# An antibody Fv against a DUF3861 domain-containing protein

The target is a DUF3861 domain-containing protein from Gammaproteobacteria: MPGYRYRIQVEPLSDRHGAPIDKPTLVFETENHDEILKIVEYLQNREDIDFGKDKTAAFAVGLKLFSETMMEHRKHPLFAPLRDAFKEFMINLKKGAPAKDKAKPADE

The starting Fv is: VH: QITLKESGPTLVKPTQTLTLTCTVSGFSLTYYSVHWIRQPPGKALEWLGVIRGLGETIYNAAFMSRLTITKDNSKNQVVLTMNNMDPVDTATYYCARIHYDYNGFAYWGQGTLVTVSS VL: DIQMTQSPSSLSASVGDRVTITCKASQDISDYLAWYQQKPGKAPKLLIYDATNLATGVPDRFSGSGYGTDFTFTISSLQPEDIATYFCQQRGSYPLTFGQGTKLEIK

Predicted complex (target, then binder):
């Protein structure tokens, strides 16, 4: 099943000291199983995620780009030490979901 | 080989609008910024502004009221427009690019002298 | 804006001499300074970046030093082809600014 296609651009703005940085923009295209922009909006609206608007967007985009690569390369040895920890992380992230659409509360 | 070349009129009357085109080769405007820098005869270089890969423009405040930088990535062209020219704007105009590793202007056009005179 | 004050404004020296040019920034620019050579009718050529590093292909008789506000450019043994104007340039903040230049002549 085809995924959603995205163009990702990373434009350097300033270095660690705040000086202007004038390096080329990284541009690449990728496919994701999810609508990333909806996930960004969802996480930004969660009261239990208080990273701020831009940091939450960065978190959500980073998470979806990373997890897509991990899912496409499930058996790659790089991911072996992370598999159980990442599964637990995703479970914990989902437990904070708004109760608006839940049929039952979590028992934890 | 990375090249930049400025083109446009060399003589402009006071109050007229200057339009210069920088044509680039050997790199993509989608990725790299292009700067405009001028040098009045016998004087220091003056940075005018930059257009970045995603199209953001940053102008020197001294010129920003009459300066516009645009580009067409597919044509490899960056365009400088400067309104209300005055004799003090007589200068050689350069487009330039920063070197990826050096953080300095390693690539310059040959420059074009624009004389503003009645 | 960061002003770059360069001295001397002109300099006359003999082949083989050590030449020193200074550049002073009006505020701390760390090592965000470049040096350029410009010959009449030509675009500037980058010699030194980030205060101390030689650009590729630049002879090692050229050197730079300094940090913060005070910077020095040195030609260890002047050659006839080094006749030019030399500029410093800061990249610590916008607008990017240049020194007024030092015109170097051979006696």
């Amino acid at each position: 099943m085809p995924g959603y296609r995205y163009r990702i651009q990373v434009e350097p703005l300033s270095d660690r000291h705040g000086a202007p940085i004038d390096k080329p923009t990284l541009v690449f295209e990728t496919e994701n199983h999810d609508e990333i922009l909806k996930i960004v909006e969802y996480l930004q609206n969660r009261e239990d995620i208080d990273f701020g608007k831009d940091k939450t967007a960065a978190f959500a985009v980073g998470l979806k780009l990373f997890s897509e690569t991990m899912m496409e390369h499930r058996k790659h040895p790089l991911f072996a030490p992370l598999r159980d920890a990442f599964k637990e992380f995703m479970i914990n992230l989902k437990k904070g979901a708004p109760a608006k659409d839940k049929a039952k509360p979590a028992d934890e | 080989q990375i090249t930049l070349k400025e083109s446009g009129p060399t003589l402009v009357k006071p109050t007229q609008t200057l339009t210069l085109t920088c044509t680039v080769s050997g790199f993509s405007l989608t990725y790299y910024s292009v700067h405009w820098i001028r040098q009045p005869p016998g004087k220091a270089l003056e940075w005018l502004g930059v257009i970045r890969g995603l199209g953001e423009t940053i102008y020197n405040a001294a010129f920003m009221s009459r300066l516009t930088i645009t580009k067409d990535n597919s044509k490899n062209q960056v365009v400088l427009t400067m309104n209300n020219m005055d004799p003090v704007d007589t200068a050689t105009y350069y487009c330039a690019r920063i070197h990826y590793d050096y953080n300095g202007f390693a690539y310059w056009g040959q420059g074009t002298l624009v004389t503003v005179s009645s | 804006d960061i002003q770059m004050t360069q001295s001397p404004s002109s300099l006359s020296a003999s082949v083989g001499d050590r030449v020193t040019i200074t550049c002073k920034a009006s505020q701390d620019i760390s090592d965000y300074l470049a040096w350029y050579q410009q010959k009449p009718g030509k675009a500037p050529k980058l010699l030194i970046y980030d205060a101390t590093n030689l650009a590729t292909g630049v002879p090692d008789r050229f050197s730079g030093s300094g940090y913060g506000t005070d910077f020095t450019f040195t030609i260890s043994s002047l050659q006839p082809e080094d006749i030019a104007t030399y500029f410093c340039q800061q990249r610590g903040s916008y607008p990017l600014t240049f020194g007024q230049g030092t015109k170097l002549e051979i006696k």

Binder residues carry the prefix H: or L: for the heavy or light chain, and target residues carry none. Numbering is sequential along each chain. Every structure and binding effect described here is computed, not measured.

The site is a long target loop, from E11 to T25, with Q9 and V27 on the flanking strands. At the start, CDR-H2 meets Q9 and E11, CDR-H1 and CDR-H3 cover the stretch from D22 to V27, and the light chain touches D15, A19 and P20. Each mutant is built on, and compared with, the best design so far, called the incumbent.

## H:G53E

Predicted affinity falls with H:G53E, and the starting design stays. This CDR-H2 glycine only grazes E11. The glutamate cannot be placed with confidence, so crowding or repulsion from E11 is only a conjecture.

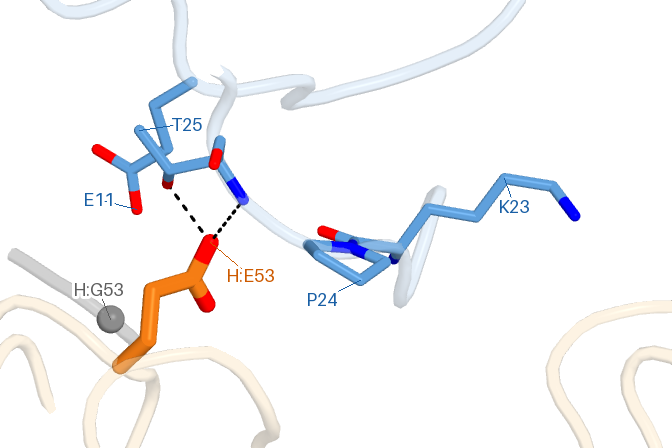
H:G53E with target E11, K23, P24 and T25; close-ups show the old side chain in gray, the new in orange and target residues in blue. Here and below, any dashes link polar atoms that lie close in one sampled model; the description keeps to bonds found in a majority of the models.

## H:Y31R

H:Y31R is superior by the score and becomes the incumbent. In CDR-H1, the tyrosine rests against V27 and pairs its backbone with that of T25. Arginine keeps the pairing, adds a hydrogen bond to the T25 backbone and lies against P24, which probably accounts for the gain.

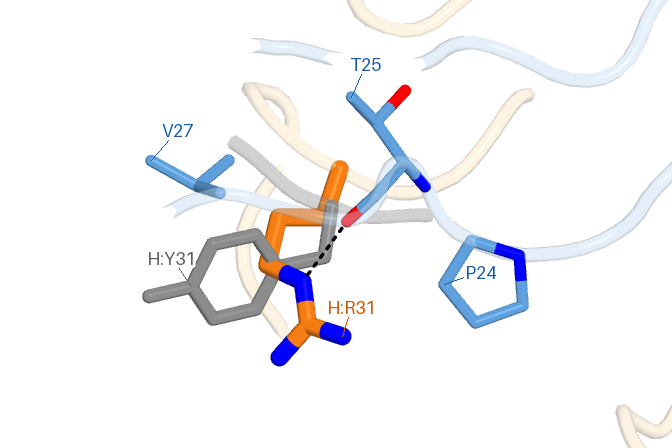
H:Y31R with target P24, T25 and V27.

## H:N103Q/L:S30R

With H:N103Q/L:S30R, predicted affinity rises, and both changes are carried forward. In CDR-H3, an asparagine that merely brushes K23 gives way to a glutamine that leans on D22 and hydrogen-bonds to its backbone. In CDR-L1, a serine with no steady partner becomes an arginine that lies along H17 and hydrogen-bonds to it. Longer reach may help at either position, but the contributions cannot be separated.

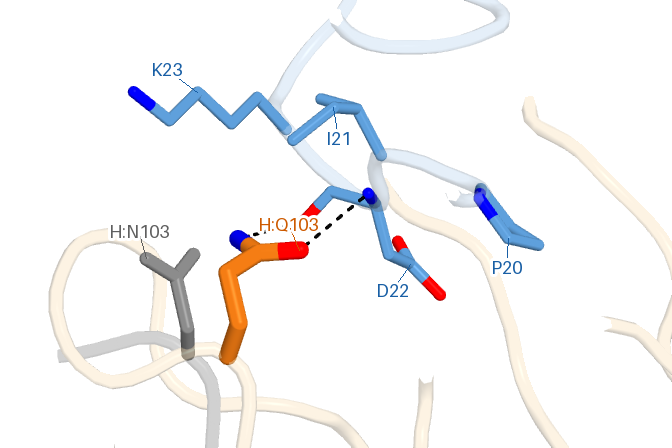
H:N103Q with target P20, I21, D22 and K23.

## H:L54D/L:Y94P

The mutant H:L54D/L:Y94P is far inferior by the score and is dropped. In CDR-H2, H:L54 nestles against Q9 and E11, whereas aspartate only brings a like charge near E11. The backbone pairing of H:R31 with T25 also disappears. In CDR-L3, proline touches P20 as tyrosine does, so suspicion falls on the aspartate, though it is not tested alone.

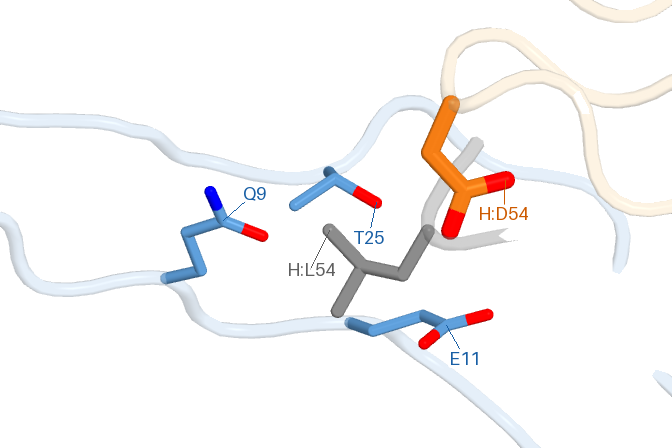
H:L54D with target Q9, E11 and T25.

## H:E56V

H:E56V leaves predicted affinity about level, and the incumbent stands. Valine removes a CDR-H2 negative charge near E11 but finds no lasting contact, and the backbone hydrogen bond from H:L54 to E11 is lost. The repulsion may be minor, or its relief may be offset.

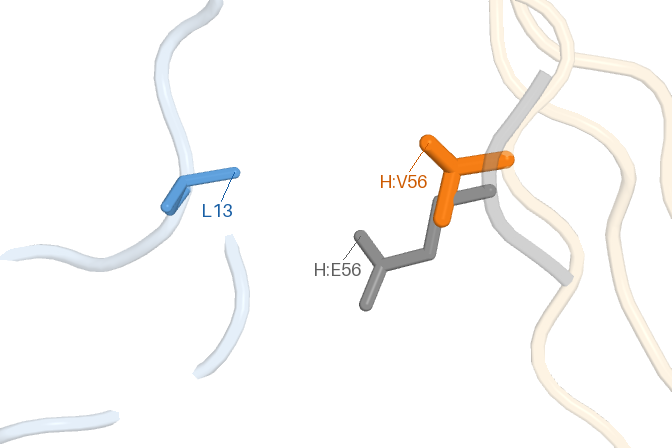
H:E56V with target L13.

## L:S93G

By the score, L:S93G is roughly equivalent to the incumbent, and it is not kept. Serine and glycine alike only skim P20, suggesting that this CDR-L3 side chain contributes little. H:R52 loses its hydrogen bond to the I21 backbone without evident cost.

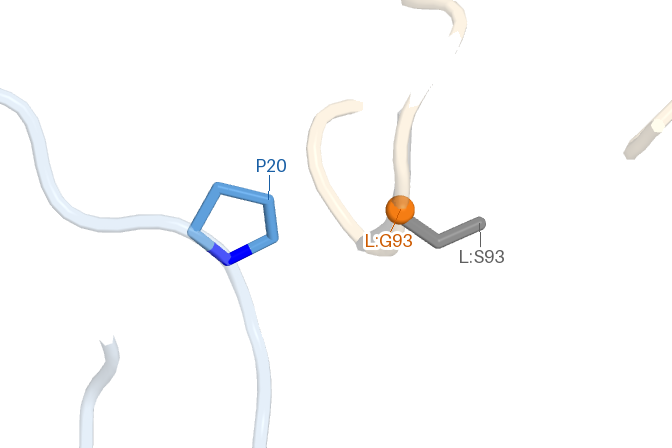
L:S93G with target P20.

## H:G53S

Predicted affinity rises with H:G53S, giving a new incumbent. Where glycine scarcely reaches E11, serine hydrogen-bonds to T25. Elsewhere, H:Q103 gains contact with I21 and H:L54 loses its backbone bond to E11. A small hydroxyl group seems to suit a space that the larger, charged glutamate does not.

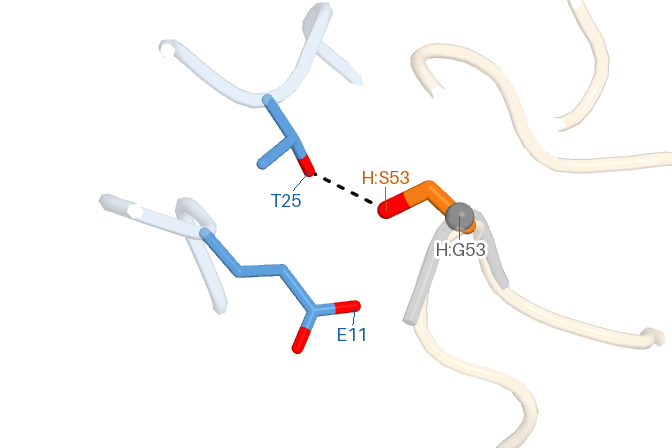
H:G53S with target E11 and T25.

## H:R52K

H:R52K makes no clear difference to predicted affinity, so arginine stays. This CDR-H2 arginine forms a salt bridge with E11, hydrogen-bonds to the P12 backbone and rests on L13, while lysine hardly touches any of them. The contacts do not explain why the loss is tolerated.

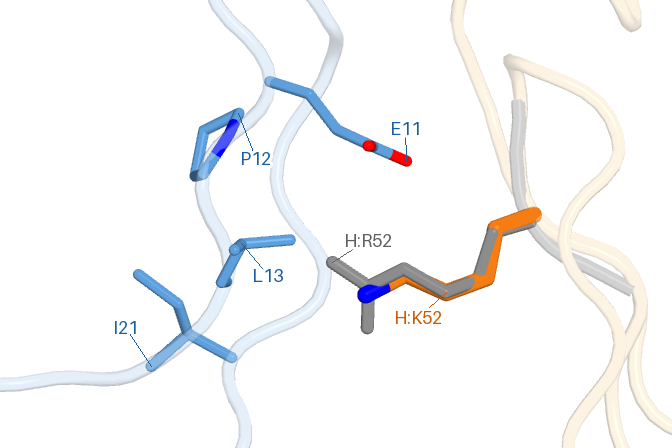
H:R52K with target E11, P12, L13 and I21.

## H:Y32L/H:S33N

The CDR-H1 mutant H:Y32L/H:S33N is superior by the score and takes over as incumbent. Leucine covers K23 as well as P24, where tyrosine meets only P24. Asparagine hydrogen-bonds to D22 as serine does and also fits against it. H:R31 loses touch with P24, but closer packing along the loop plausibly outweighs that. This mutant alone cannot say which change matters.

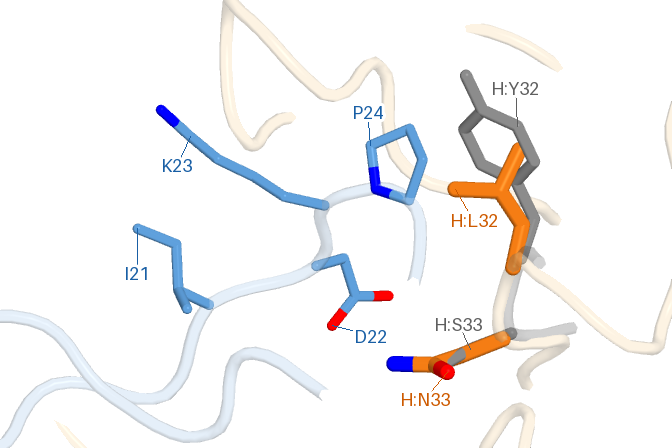
H:Y32L/H:S33N with target I21, D22, K23 and P24.

## H:H35R/L:R30S

Predicted affinity falls sharply with H:H35R/L:R30S, and neither change is kept. In CDR-H1, the histidine's hydrogen bond to D22 becomes an arginine salt bridge, while the light-chain serine gives up the hold on H17. The cost could lie in that loss, in fitting a bulky arginine beside D22, or in both.

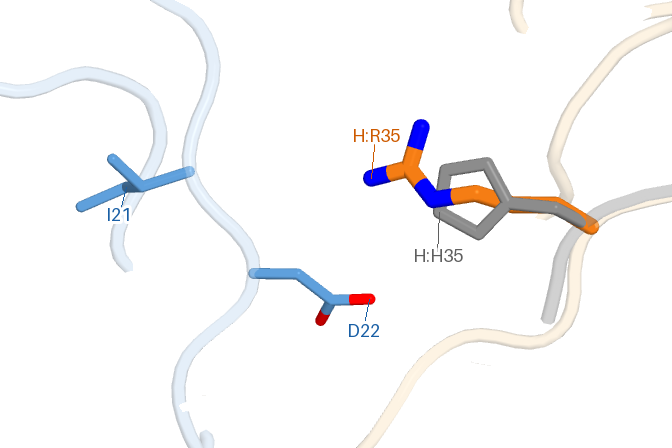
H:H35R with target I21 and D22.

## H:S53I

H:S53I is far inferior by the score, and serine remains. Isoleucine presses against E11 and T25, but its side chain cannot hydrogen-bond to T25, and neighbouring H:L54 loses contact with Q9 and E11. The branched side chain probably pushes that leucine out of place.

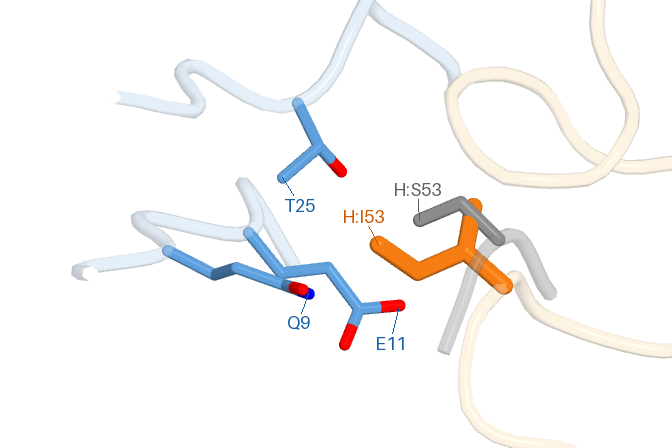
H:S53I with target Q9, E11 and T25.

## H:L54Y/L:R30N

With H:L54Y/L:R30N, predicted affinity falls steeply, and the incumbent holds. Tyrosine makes only glancing contact with Q9 and E11, where leucine sits snugly. The short asparagine loses the arginine's hydrogen bond and packing with H17, although L:Y32 now meets that residue. Both parts of the interface loosen, and either could be responsible.

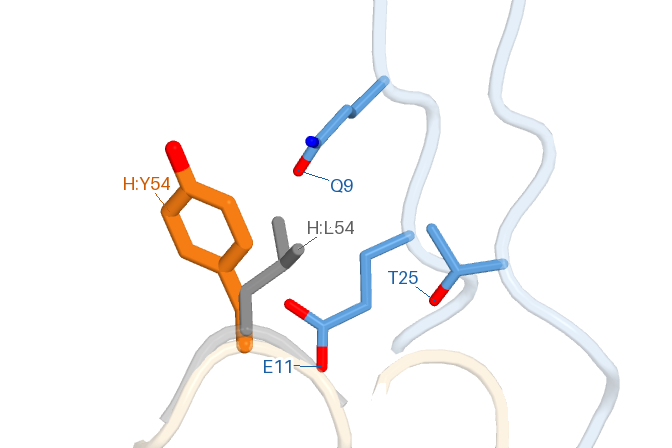
H:L54Y with target Q9, E11 and T25.

## H:L32Y/H:Y100P

H:L32Y/H:Y100P is about even with the incumbent by the score and is not adopted. The restored tyrosine in CDR-H1 keeps P24 but gives up K23. In CDR-H3, proline lies against K23 and P24 just as H:Y100 does, so much of the packing survives.

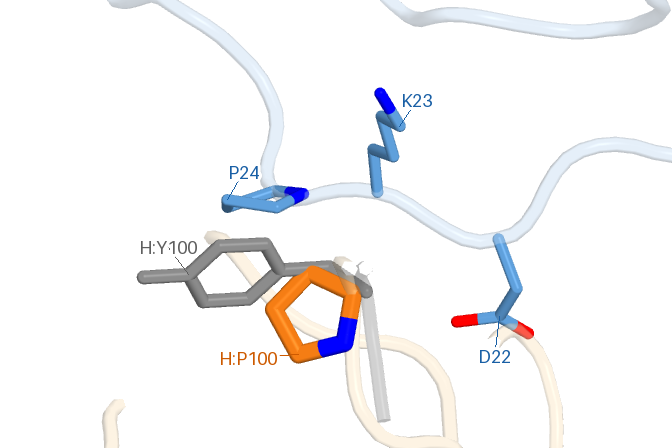
H:Y100P with target D22, K23 and P24.

## H:R31Y/H:S53H

The mutant H:R31Y/H:S53H is much inferior by the score and is set aside. Tyrosine keeps V27 and the backbone pairing with T25 but lacks the arginine's additional hydrogen bond. Histidine still hydrogen-bonds to T25 and lies against it and E11, yet H:L54 parts from Q9 and E11, and H:L32 from K23. The resemblance to H:S53I suggests crowding, though undoing the favorable H:Y31R probably costs something too.

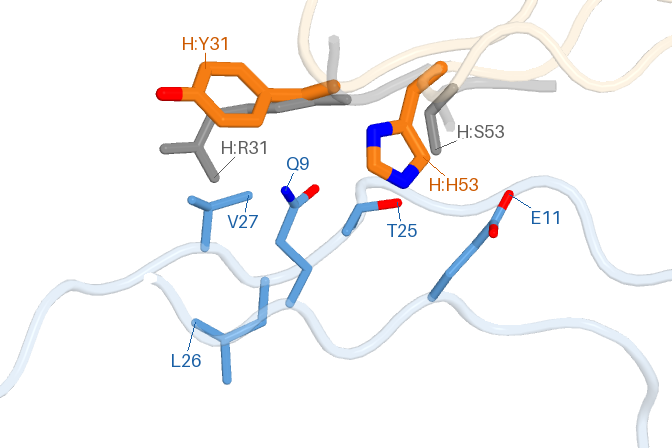
H:R31Y/H:S53H with target Q9, E11, T25, L26 and V27.

## H:Y100P

Alone, H:Y100P leaves predicted affinity essentially unchanged, and tyrosine is retained. Proline preserves the packing with K23 and P24 and shows a backbone hydrogen bond to K23, so an aromatic ring seems unnecessary. Since the outcome is similar with or without H:L32Y, H:S33N is the likelier source of the gain from H:Y32L/H:S33N.

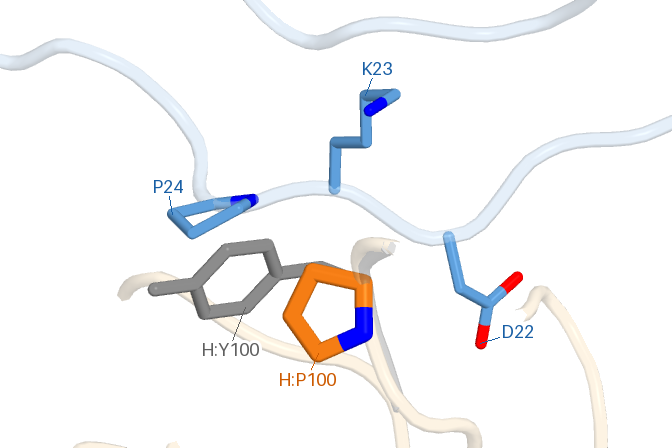
H:Y100P with target D22, K23 and P24.

## H:L54K

H:L54K brings a large fall in predicted affinity, and leucine stays. Lysine touches E11 without forming a salt bridge and loses Q9. Aspartate and tyrosine also give up close contact with Q9, which suggests that leucine's nonpolar shape matters more here than a charge complementary to E11.

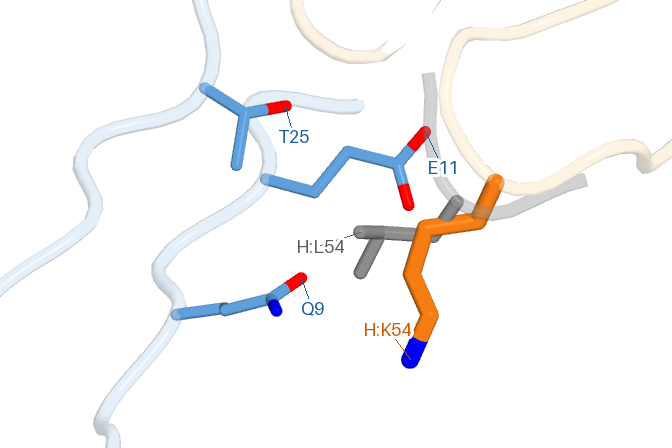
H:L54K with target Q9, E11 and T25.

## The final design and what the target wants

The best design combines H:Y31R/H:Y32L/H:S33N/H:G53S/H:N103Q/L:S30R. It is far superior to the start by the score, and its interface is predicted with confidence.

Its sequence is: VH: QITLKESGPTLVKPTQTLTLTCTVSGFSLTRLNVHWIRQPPGKALEWLGVIRSLGETIYNAAFMSRLTITKDNSKNQVVLTMNNMDPVDTATYYCARIHYDYQGFAYWGQGTLVTVSS VL: DIQMTQSPSSLSASVGDRVTITCKASQDIRDYLAWYQQKPGKAPKLLIYDATNLATGVPDRFSGSGYGTDFTFTISSLQPEDIATYFCQQRGSYPLTFGQGTKLEIK

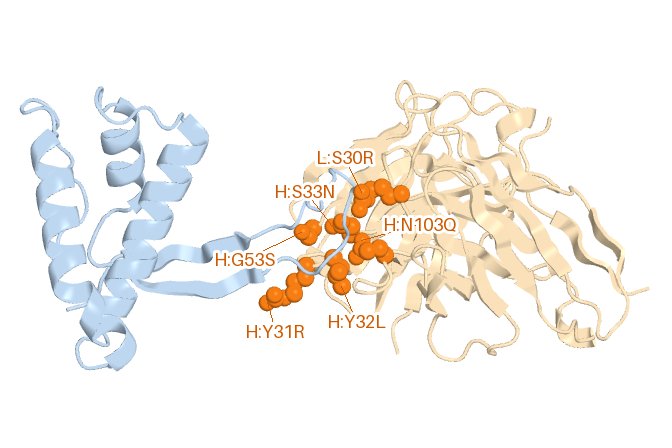
The whole final complex, with the target in pale blue, the binder in pale orange and side chains that differ from the start as orange spheres.

The predictions favor a binder that combines hydrogen bonds with close packing along the target loop. At T25, they favor the long arginine H:R31 and the small hydroxyl of H:S53, each supported by a single change. Next to the serine, they favor the nonpolar H:L54 against Q9 and E11.

Around D22, the preferred design offers the polar side chains H:N33, H:H35 and H:Q103, and at H17 it offers the long reach of L:R30. The evidence for these comes only from paired changes. H:I98, L:Y32 and L:Y94 complete the interface but are never varied alone. Packing over K23 and P24 appears more permissive, and the substitutions tried at H:R52, H:E56 and L:S93 have little predicted effect.

The predictions disfavor large side chains in place of H:S53 and replacements of H:L54 that loosen its contact with Q9. They also give no support to choosing a residue for charge alone: near the acidic E11 and D22, fit appears to count for more.